The target was a DUF2283 domain-containing protein from Planctomycetaceae, possibly one domain of a longer chain. Its binding site centered on a beta strand, with neighboring strands, loops and helical residues forming the rim. The binder was an antibody Fv, numbered here sequentially along each chain.

Target sequence: MKFVRYNDQVAVIVKSGQELLAENPGSDLDNHLGLWFGEVNEAGRPIVYTIPEEHVDAAETVSPIYQH

Starting design: VH: QVQLQESGPGLVKPSETLSLTCTVSGGSISSSDYYWGWIRQPPGKGLEWIGSIDYKGTANYNPSLKSRVTISVDTSKNQFSLKMNSMTAADTAVYYCARQWKIRVNTDDNQYIEFVDYWGQGTLVTVSS VL: QSALTQPPSVSGAPGQRVAISCTGSSAYFGDGIFVHWYQQLPRTAPKLLIYGLQRRPSGVPDRFSGSQSGTSASLVITGLQPEDEADYFCQSYENSTKVSVFGTGTKVTVL

The two are predicted to dock like this:
Amino acid sequence: MKFVRYNDQVAVIVKSGQELLAENPGSDLDNHLGLWFGEVNEAGRPIVYTIPEEHVDAAETVSPIYQH
Amino acid sequence: QVQLQESGPGLVKPSETLSLTCTVSGGSISSSDYYWGWIRQPPGKGLEWIGSIDYKGTANYNPSLKSRVTISVDTSKNQFSLKMNSMTAADTAVYYCARQWKIRVNTDDNQYIEFVDYWGQGTLVTVSS
Amino acid sequence: QSALTQPPSVSGAPGQRVAISCTGSSAYFGDGIFVHWYQQLPRTAPKLLIYGLQRRPSGVPDRFSGSQSGTSASLVITGLQPEDEADYFCQSYENSTKVSVFGTGTKVTVL
Repeated sequence: MKFVRYNDQVAVIVKSGQELLAENPGSDLDNHLGLWFGEVNEAGRPIVYTIPEEHVDAAETVSPIYQH
Repeated sequence: QVQLQESGPGLVKPSETLSLTCTVSGGSISSSDYYWGWIRQPPGKGLEWIGSIDYKGTANYNPSLKSRVTISVDTSKNQFSLKMNSMTAADTAVYYCARQWKIRVNTDDNQYIEFVDYWGQGTLVTVSS
Repeated sequence: QSALTQPPSVSGAPGQRVAISCTGSSAYFGDGIFVHWYQQLPRTAPKLLIYGLQRRPSGVPDRFSGSQSGTSASLVITGLQPEDEADYFCQSYENSTKVSVFGTGTKVTVL
């Protein structure tokens, strides 16, 4: 599970830029990430925000072995 | 840090055209993630969205104002502009330029949300009879 | 023309909870269509307070939260502070027309 920080909030990367581009041919989404902040809509489905990679802080993977 | 600054005349005669320019600094206007918008607020009243434009020149307008509004963009100057024809006293307001962030929301129906993440300081435009 | 409608004013004592409603046509509420919230302090430009369902920009305290159900959304302020006395606006975007609309605005008074 890969994590990033955006606006001081941790999100899970659920789509890569390559996956976003494949879903949207001809777009510039290859430099974006699909981020999930744990939110669901009224139907209980994840709300995934497509955020430019340049706007996220470096993903410090929260290592369960702070762990080392 | 992005900054937006309105410039233009603070006084416009009735029936004449308002012309405002917004200068963007600390970031580029050329991005597919943003729309560049104009929003106004009559003194003591609420906010009214006027319209927005992307860096490629595609504009969208408030239907109630569309017949007299033109928004344009000049990427070489990192600026965008508002022209509003046939000004009346009812058009007296603070005019804000704005950066509207467009984020694709990837639920069952792929859609965009747009919200203003950066506002200019605002400029008062008075239409005097 | 139907806008997003908010109560003109709400009030609360320091430490209390206040809620501001925002209602409108179904075009402005739906799956993936969220209401955003702005705070406007006197004589200043508005600033973004909540975007998406309940995302907060950096620096916005967690006592501000948003919710949405049906054709209604709410901004909730818990632990009300004197500096929260301001005007609050909701805003939504309609994808099919690419039109944005602001709510009528709510003045929050801290007693």

At the start, heavy CDR-H3 paired backbone to backbone with target V48 and T50 and laid nonpolar side chains against target Y49 and I51. Light CDR-L2 met target Y49 and reached toward Q9, F37 and E39.

Every structure and effect described here came from computational prediction, not measurement. Each mutant was built on and compared with the template, the best design up to that point.

## Mutant 1: light 55 and 58

Our model suggested that two light-chain swaps, R to Y at position 55 and S to L at position 58, together hindered recognition of the target. The tyrosine still touched target Q9, F37 and Y49, but lacked arginine's salt bridge to E39 and hydrogen bond to Q9. The leucine could not hydrogen-bond to target D8 as serine had. Light L53 and Q54 also lost backbone hydrogen bonds, suggesting a disturbed loop, though neither swap could be blamed individually.

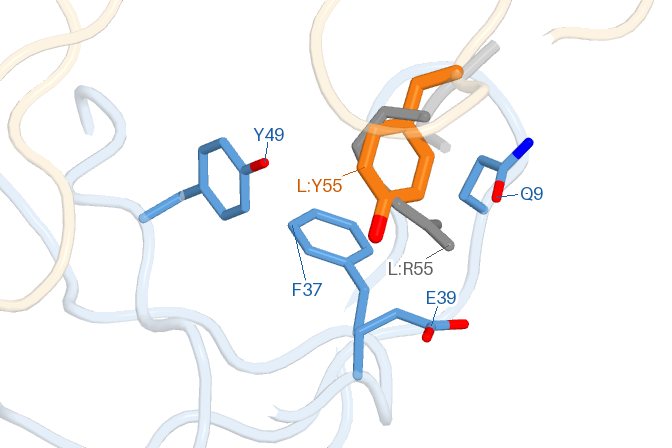
Light R to Y at position 55, with the old side chain gray, the new one orange, and target Q9, F37, E39 and Y49 blue. Each close-up shows one of several predicted models, with close polar atoms joined by dashes; the discussion ignores those that don't recur across predictions.

## Mutant 2: light 31

After D to E at light position 31, predicted binding moved neither up nor down. The aspartate had only grazed target N41, whereas the longer glutamate hydrogen-bonded to it and formed a salt bridge with target R45. Exposed polar pairs often gain little because they must give up water to form, which may explain the tie.

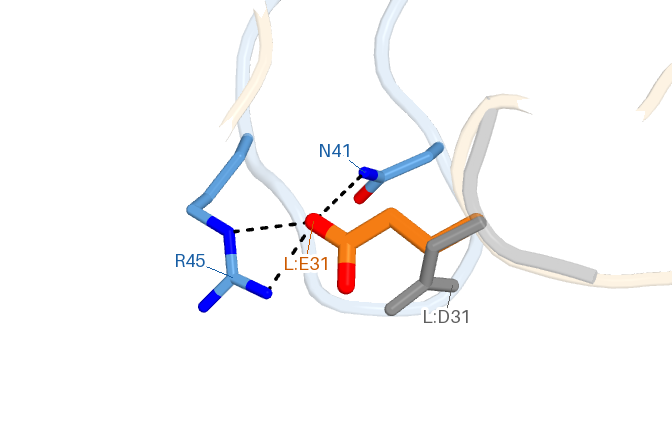
Light D to E at position 31, with target N41 and R45.

## Mutant 3: light 55

Swapping R to I at light position 55 left modelled binding as it was. Isoleucine gave up the salt bridge to target E39 and the hydrogen bond to Q9, but stayed against F37 and Y49 and reached Y6. Nearby hydrogen bonds rearranged, with both gains and losses. The positive charge thus seemed dispensable when a nonpolar side chain covered this aromatic patch.

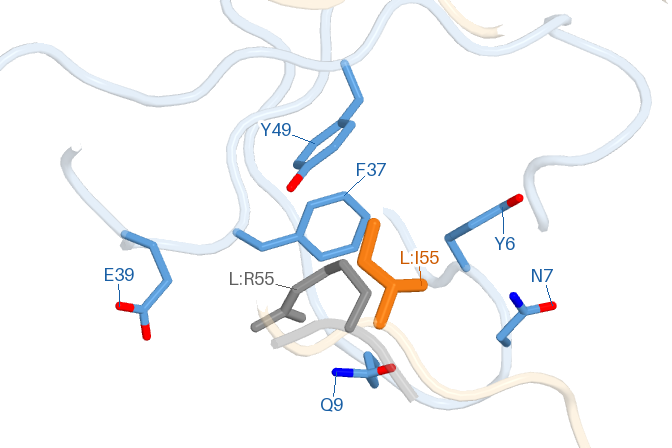
Light R to I at position 55, with target Y6, N7, Q9, F37, E39 and Y49.

## Mutant 4: heavy 104

Following R to F at heavy position 104, the complex showed unchanged predicted binding. Both residues held target T50 through backbone hydrogen bonds. The ring added contact with target N24, L29 and T50, while light S58 lost its hydrogen bond to target D8. With no net gain, the starting design remained the template.

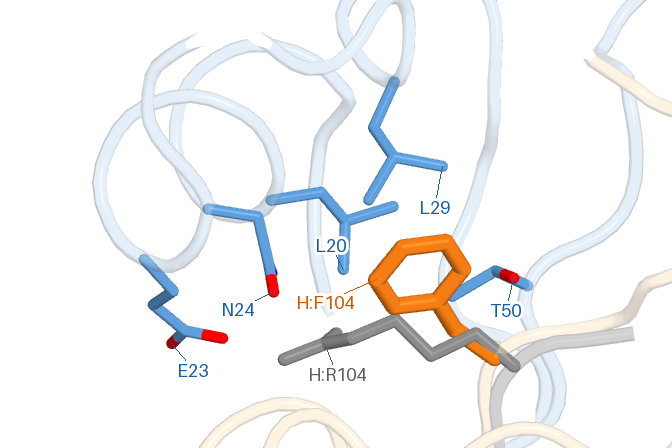
Heavy R to F at position 104, with target L20, E23, N24, L29 and T50.

## Mutant 5: heavy 106

With N to E at heavy position 106, the binder was expected to bind equally well. The backbone pairing and side-chain contact with target V48 survived. Glutamate gained a salt bridge to target K15 but also came close to the negatively charged E23, so attraction and repulsion may have cancelled.

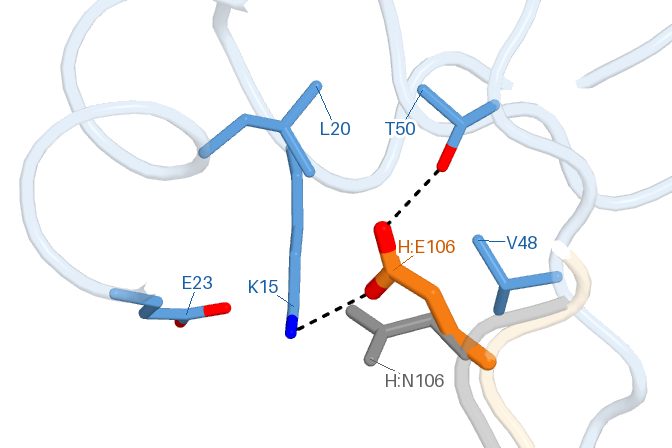
Heavy N to E at position 106, with target K15, L20, E23, V48 and T50.

## Mutant 6: heavy 104 and light 51

The mutant combining R to S at heavy position 104 with Y to F at light position 51 was predicted to bind about as tightly as the template. Serine kept the hydrogen bonds to target T50, as suited bonds made by the backbone. Phenylalanine, lacking a hydroxyl, lost the hydrogen bond to target N7 and only brushed Y6 and N7. Neither the long arginine nor that hydroxyl appeared essential here.

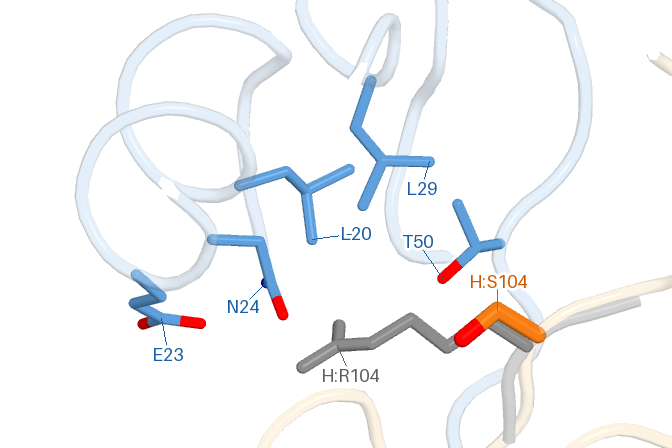
Heavy R to S at position 104, with target L20, E23, N24, L29 and T50.

## Mutant 7: light 53

The model suggested that L to I at light position 53 hindered recognition. Leucine had rested against target I47 while its backbone hydrogen-bonded to Y49. The mutant could not be placed reliably on the target, so no new contacts could be read. Isoleucine branches closer to the backbone, which might have strained the loop.

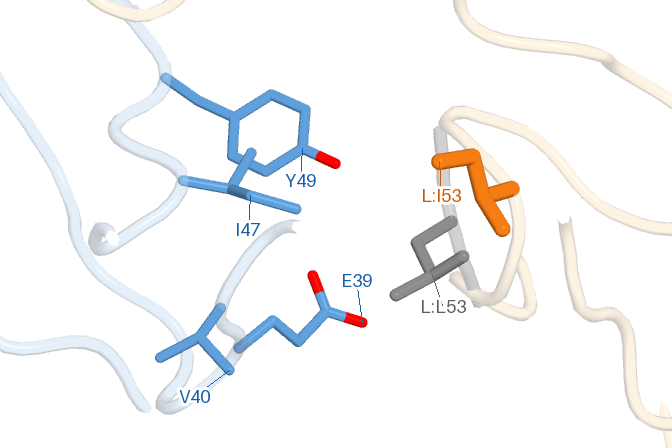
Light L to I at position 53, with target E39, V40, I47 and Y49.

## Mutant 8: heavy 105

Predicted binding moved downward after V to F at heavy position 105. Valine had sat against target Y49, between heavy residues paired with the target strand. Again the prediction settled on no trustworthy arrangement. One plausible reading was that the ring was too large for this closely fitted spot.

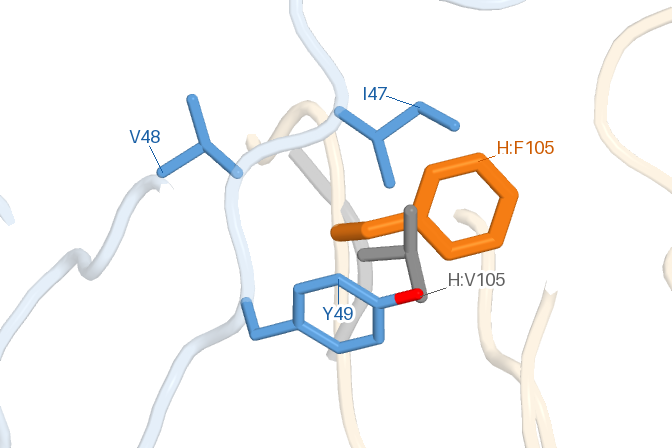
Heavy V to F at position 105, with target I47, V48 and Y49.

## Mutant 9: heavy 101 and 106

Two heavy-chain swaps, W to Y at position 101 and N to I at position 106, together strengthened modelled binding. Tryptophan had leaned on target Y6 and H55; tyrosine stayed against H55 and added a hydrogen bond to it. Isoleucine kept the backbone pairing with target V48, while its side-chain contact shifted to K15 and T50.

Isoleucine generally favors strands and can cover the nonpolar stem of a lysine, so either swap could have helped. Both were carried into the new template.

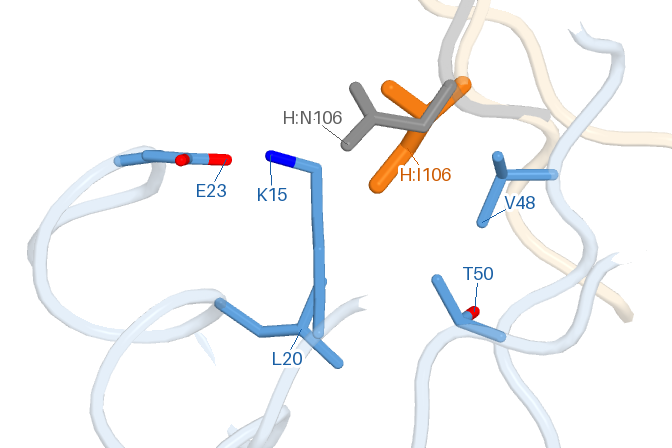
Heavy N to I at position 106, with target K15, L20, E23, V48 and T50.

## Mutant 10: light 54

Following Q to H at light position 54, the complex showed severely impaired predicted binding. Glutamine had hydrogen-bonded to target E39 through its backbone. Histidine lost that bond but touched E39 and made a side-chain hydrogen bond to it. The contacts did not explain so large a drop, since mutant 3 had lost the same backbone bond without penalty.

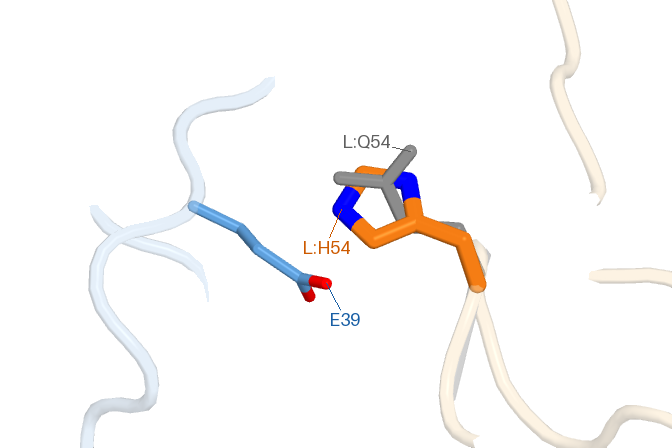
Light Q to H at position 54, with target E39.

## Mutant 11: heavy 106 and light 57

With I to V at heavy position 106 and P to V at light position 57, the binder was expected to bind worse. The shorter heavy side chain touched target K15 and V48 but no longer T50. Light P57 had only skimmed target N7, and its replacement made no lasting contact. Reduced coverage of the strand or loss of proline's rigidity could each have been responsible.

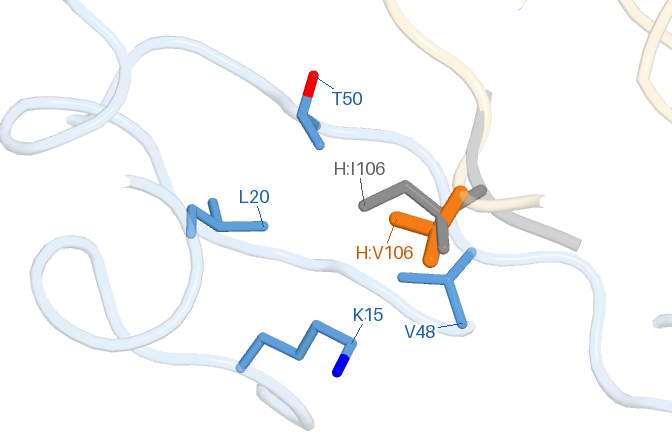
Heavy I to V at position 106, with target K15, L20, V48 and T50.

## Mutant 12: heavy 112

The mutant with Y to W at heavy position 112 was predicted to bind more tightly than the template. Tyrosine had made no consistent target contact, and tryptophan only just reached target L29. However, heavy R104 now settled against L29, so the larger ring may have acted indirectly by supporting the loop. This mutant became the template.

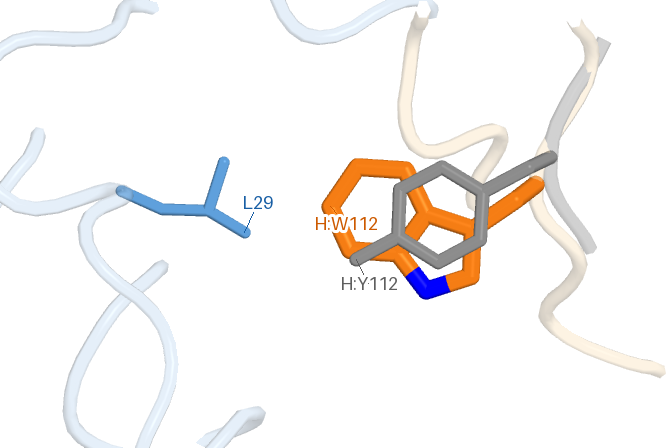
Heavy Y to W at position 112, with target L29.

## Mutant 13: heavy 104

Our model suggested that R to F at heavy position 104 enhanced recognition in this template. Phenylalanine traded arginine's hydrogen bond to target N24 for close contact with it, while keeping the contacts with L29 and T50 and the backbone bonds. Heavy Y101 also gained contact and a hydrogen bond with target Y6.

The same swap had been neutral in mutant 4, so its value apparently depended on the intervening changes at heavy 101, 106 or 112. It was carried forward.

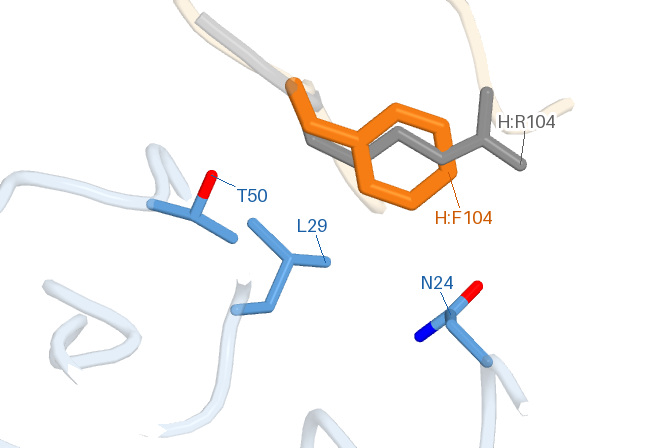
Heavy R to F at position 104, with target N24, L29 and T50.

## Mutant 14: light 52 and 55

After G to T at light position 52 and R to S at light position 55, predicted binding moved downward. Threonine pressed against target Y49, which glycine had hardly reached. Serine kept a hydrogen bond to target Q9 but left F37, E39 and Y49 behind. Unlike the isoleucine of mutant 3, it did not cover the aromatic patch, a possible cause, although replacing the flexible glycine could also have hurt.

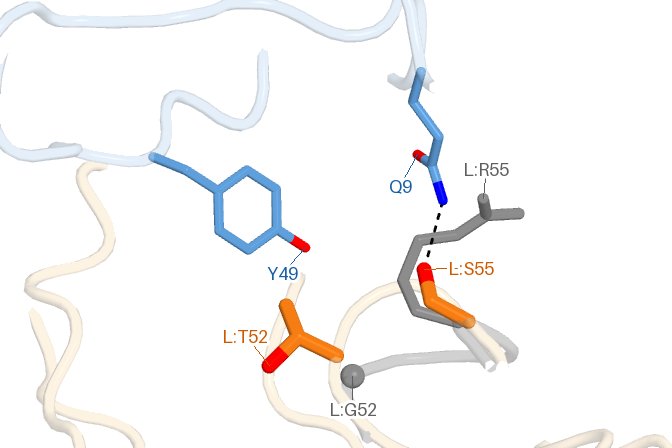
Light R to S at position 55 and G to T at position 52, with target Q9 and Y49 and the old binder laid onto the new pose.

## Mutant 15: heavy 104

Swapping F to Y at heavy position 104 left modelled binding as it stood. The ring still lay against target L29 and T50, the backbone bonds held, and the hydroxyl allowed a hydrogen bond to N24. Either ring seemed adequate, and the template kept phenylalanine.

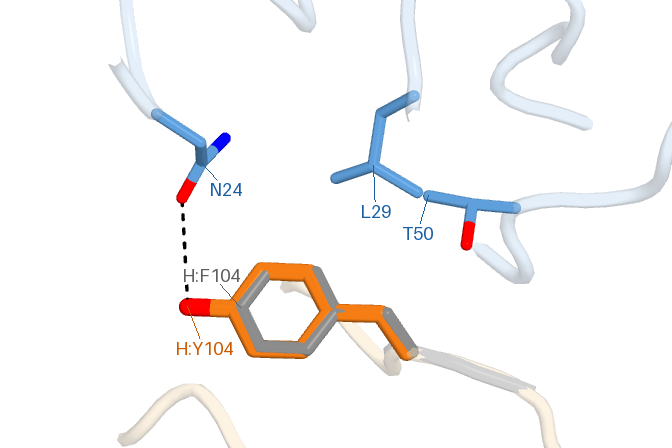
Heavy F to Y at position 104, with target N24, L29 and T50.

## Mutant 16: light 58

Following S to L at light position 58, the complex showed unchanged predicted binding. Leucine still touched target D8 but lost serine's hydrogen bonds to D8 and the N7 backbone. This tolerance pointed toward the tyrosine at light 55 as the likelier problem in mutant 1, though the templates differed.

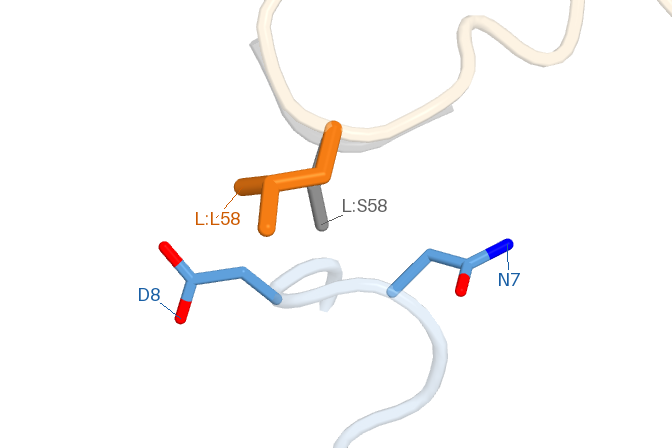
Light S to L at position 58, with target N7 and D8.

## The final design

The best design was mutant 13, with a confidently modelled interface and far better predicted binding than the start. All its swaps lay in heavy CDR-H3: W to Y at position 101, R to F at position 104, N to I at position 106 and Y to W at position 112.

Final design: VH: QVQLQESGPGLVKPSETLSLTCTVSGGSISSSDYYWGWIRQPPGKGLEWIGSIDYKGTANYNPSLKSRVTISVDTSKNQFSLKMNSMTAADTAVYYCARQYKIFVITDDNQWIEFVDYWGQGTLVTVSS VL: QSALTQPPSVSGAPGQRVAISCTGSSAYFGDGIFVHWYQQLPRTAPKLLIYGLQRRPSGVPDRFSGSQSGTSASLVITGLQPEDEADYFCQSYENSTKVSVFGTGTKVTVL

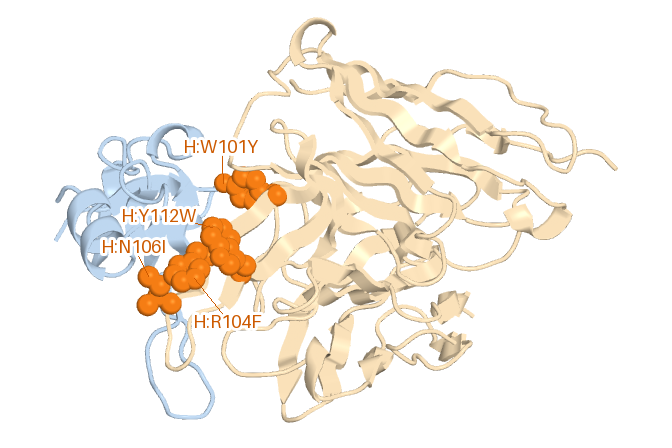
The whole final complex, with the target pale blue, the binder pale orange and the side chains that differ from the start as orange spheres.

## What this target wants

The predictions favored a heavy CDR-H3 paired by its backbone with target V48 and T50, with nonpolar heavy I103, V105 and I113 around target Y49. They favored phenylalanine or tyrosine at heavy 104, against target L29 and T50, in a loop that also carried tryptophan at heavy 112. Tyrosine at heavy 101, by target Y6 and H55, and isoleucine at heavy 106, over target K15 and T50, were favored as a pair.

On the light chain, the predictions favored keeping L53 and Q54, with arginine or isoleucine at 55 covering target F37 and Y49. Adding salt bridges at light 31 or heavy 106 brought no predicted gain, and the hydrogen bonds of light 51 and 58 appeared dispensable.

The swaps they argued against were phenylalanine at heavy 105, isoleucine at light 53 and, above all, histidine at light 54. Tyrosine or serine at light 55, threonine at light 52, and valine at heavy 106 or light 57 also called for caution, though each was tested only alongside another swap.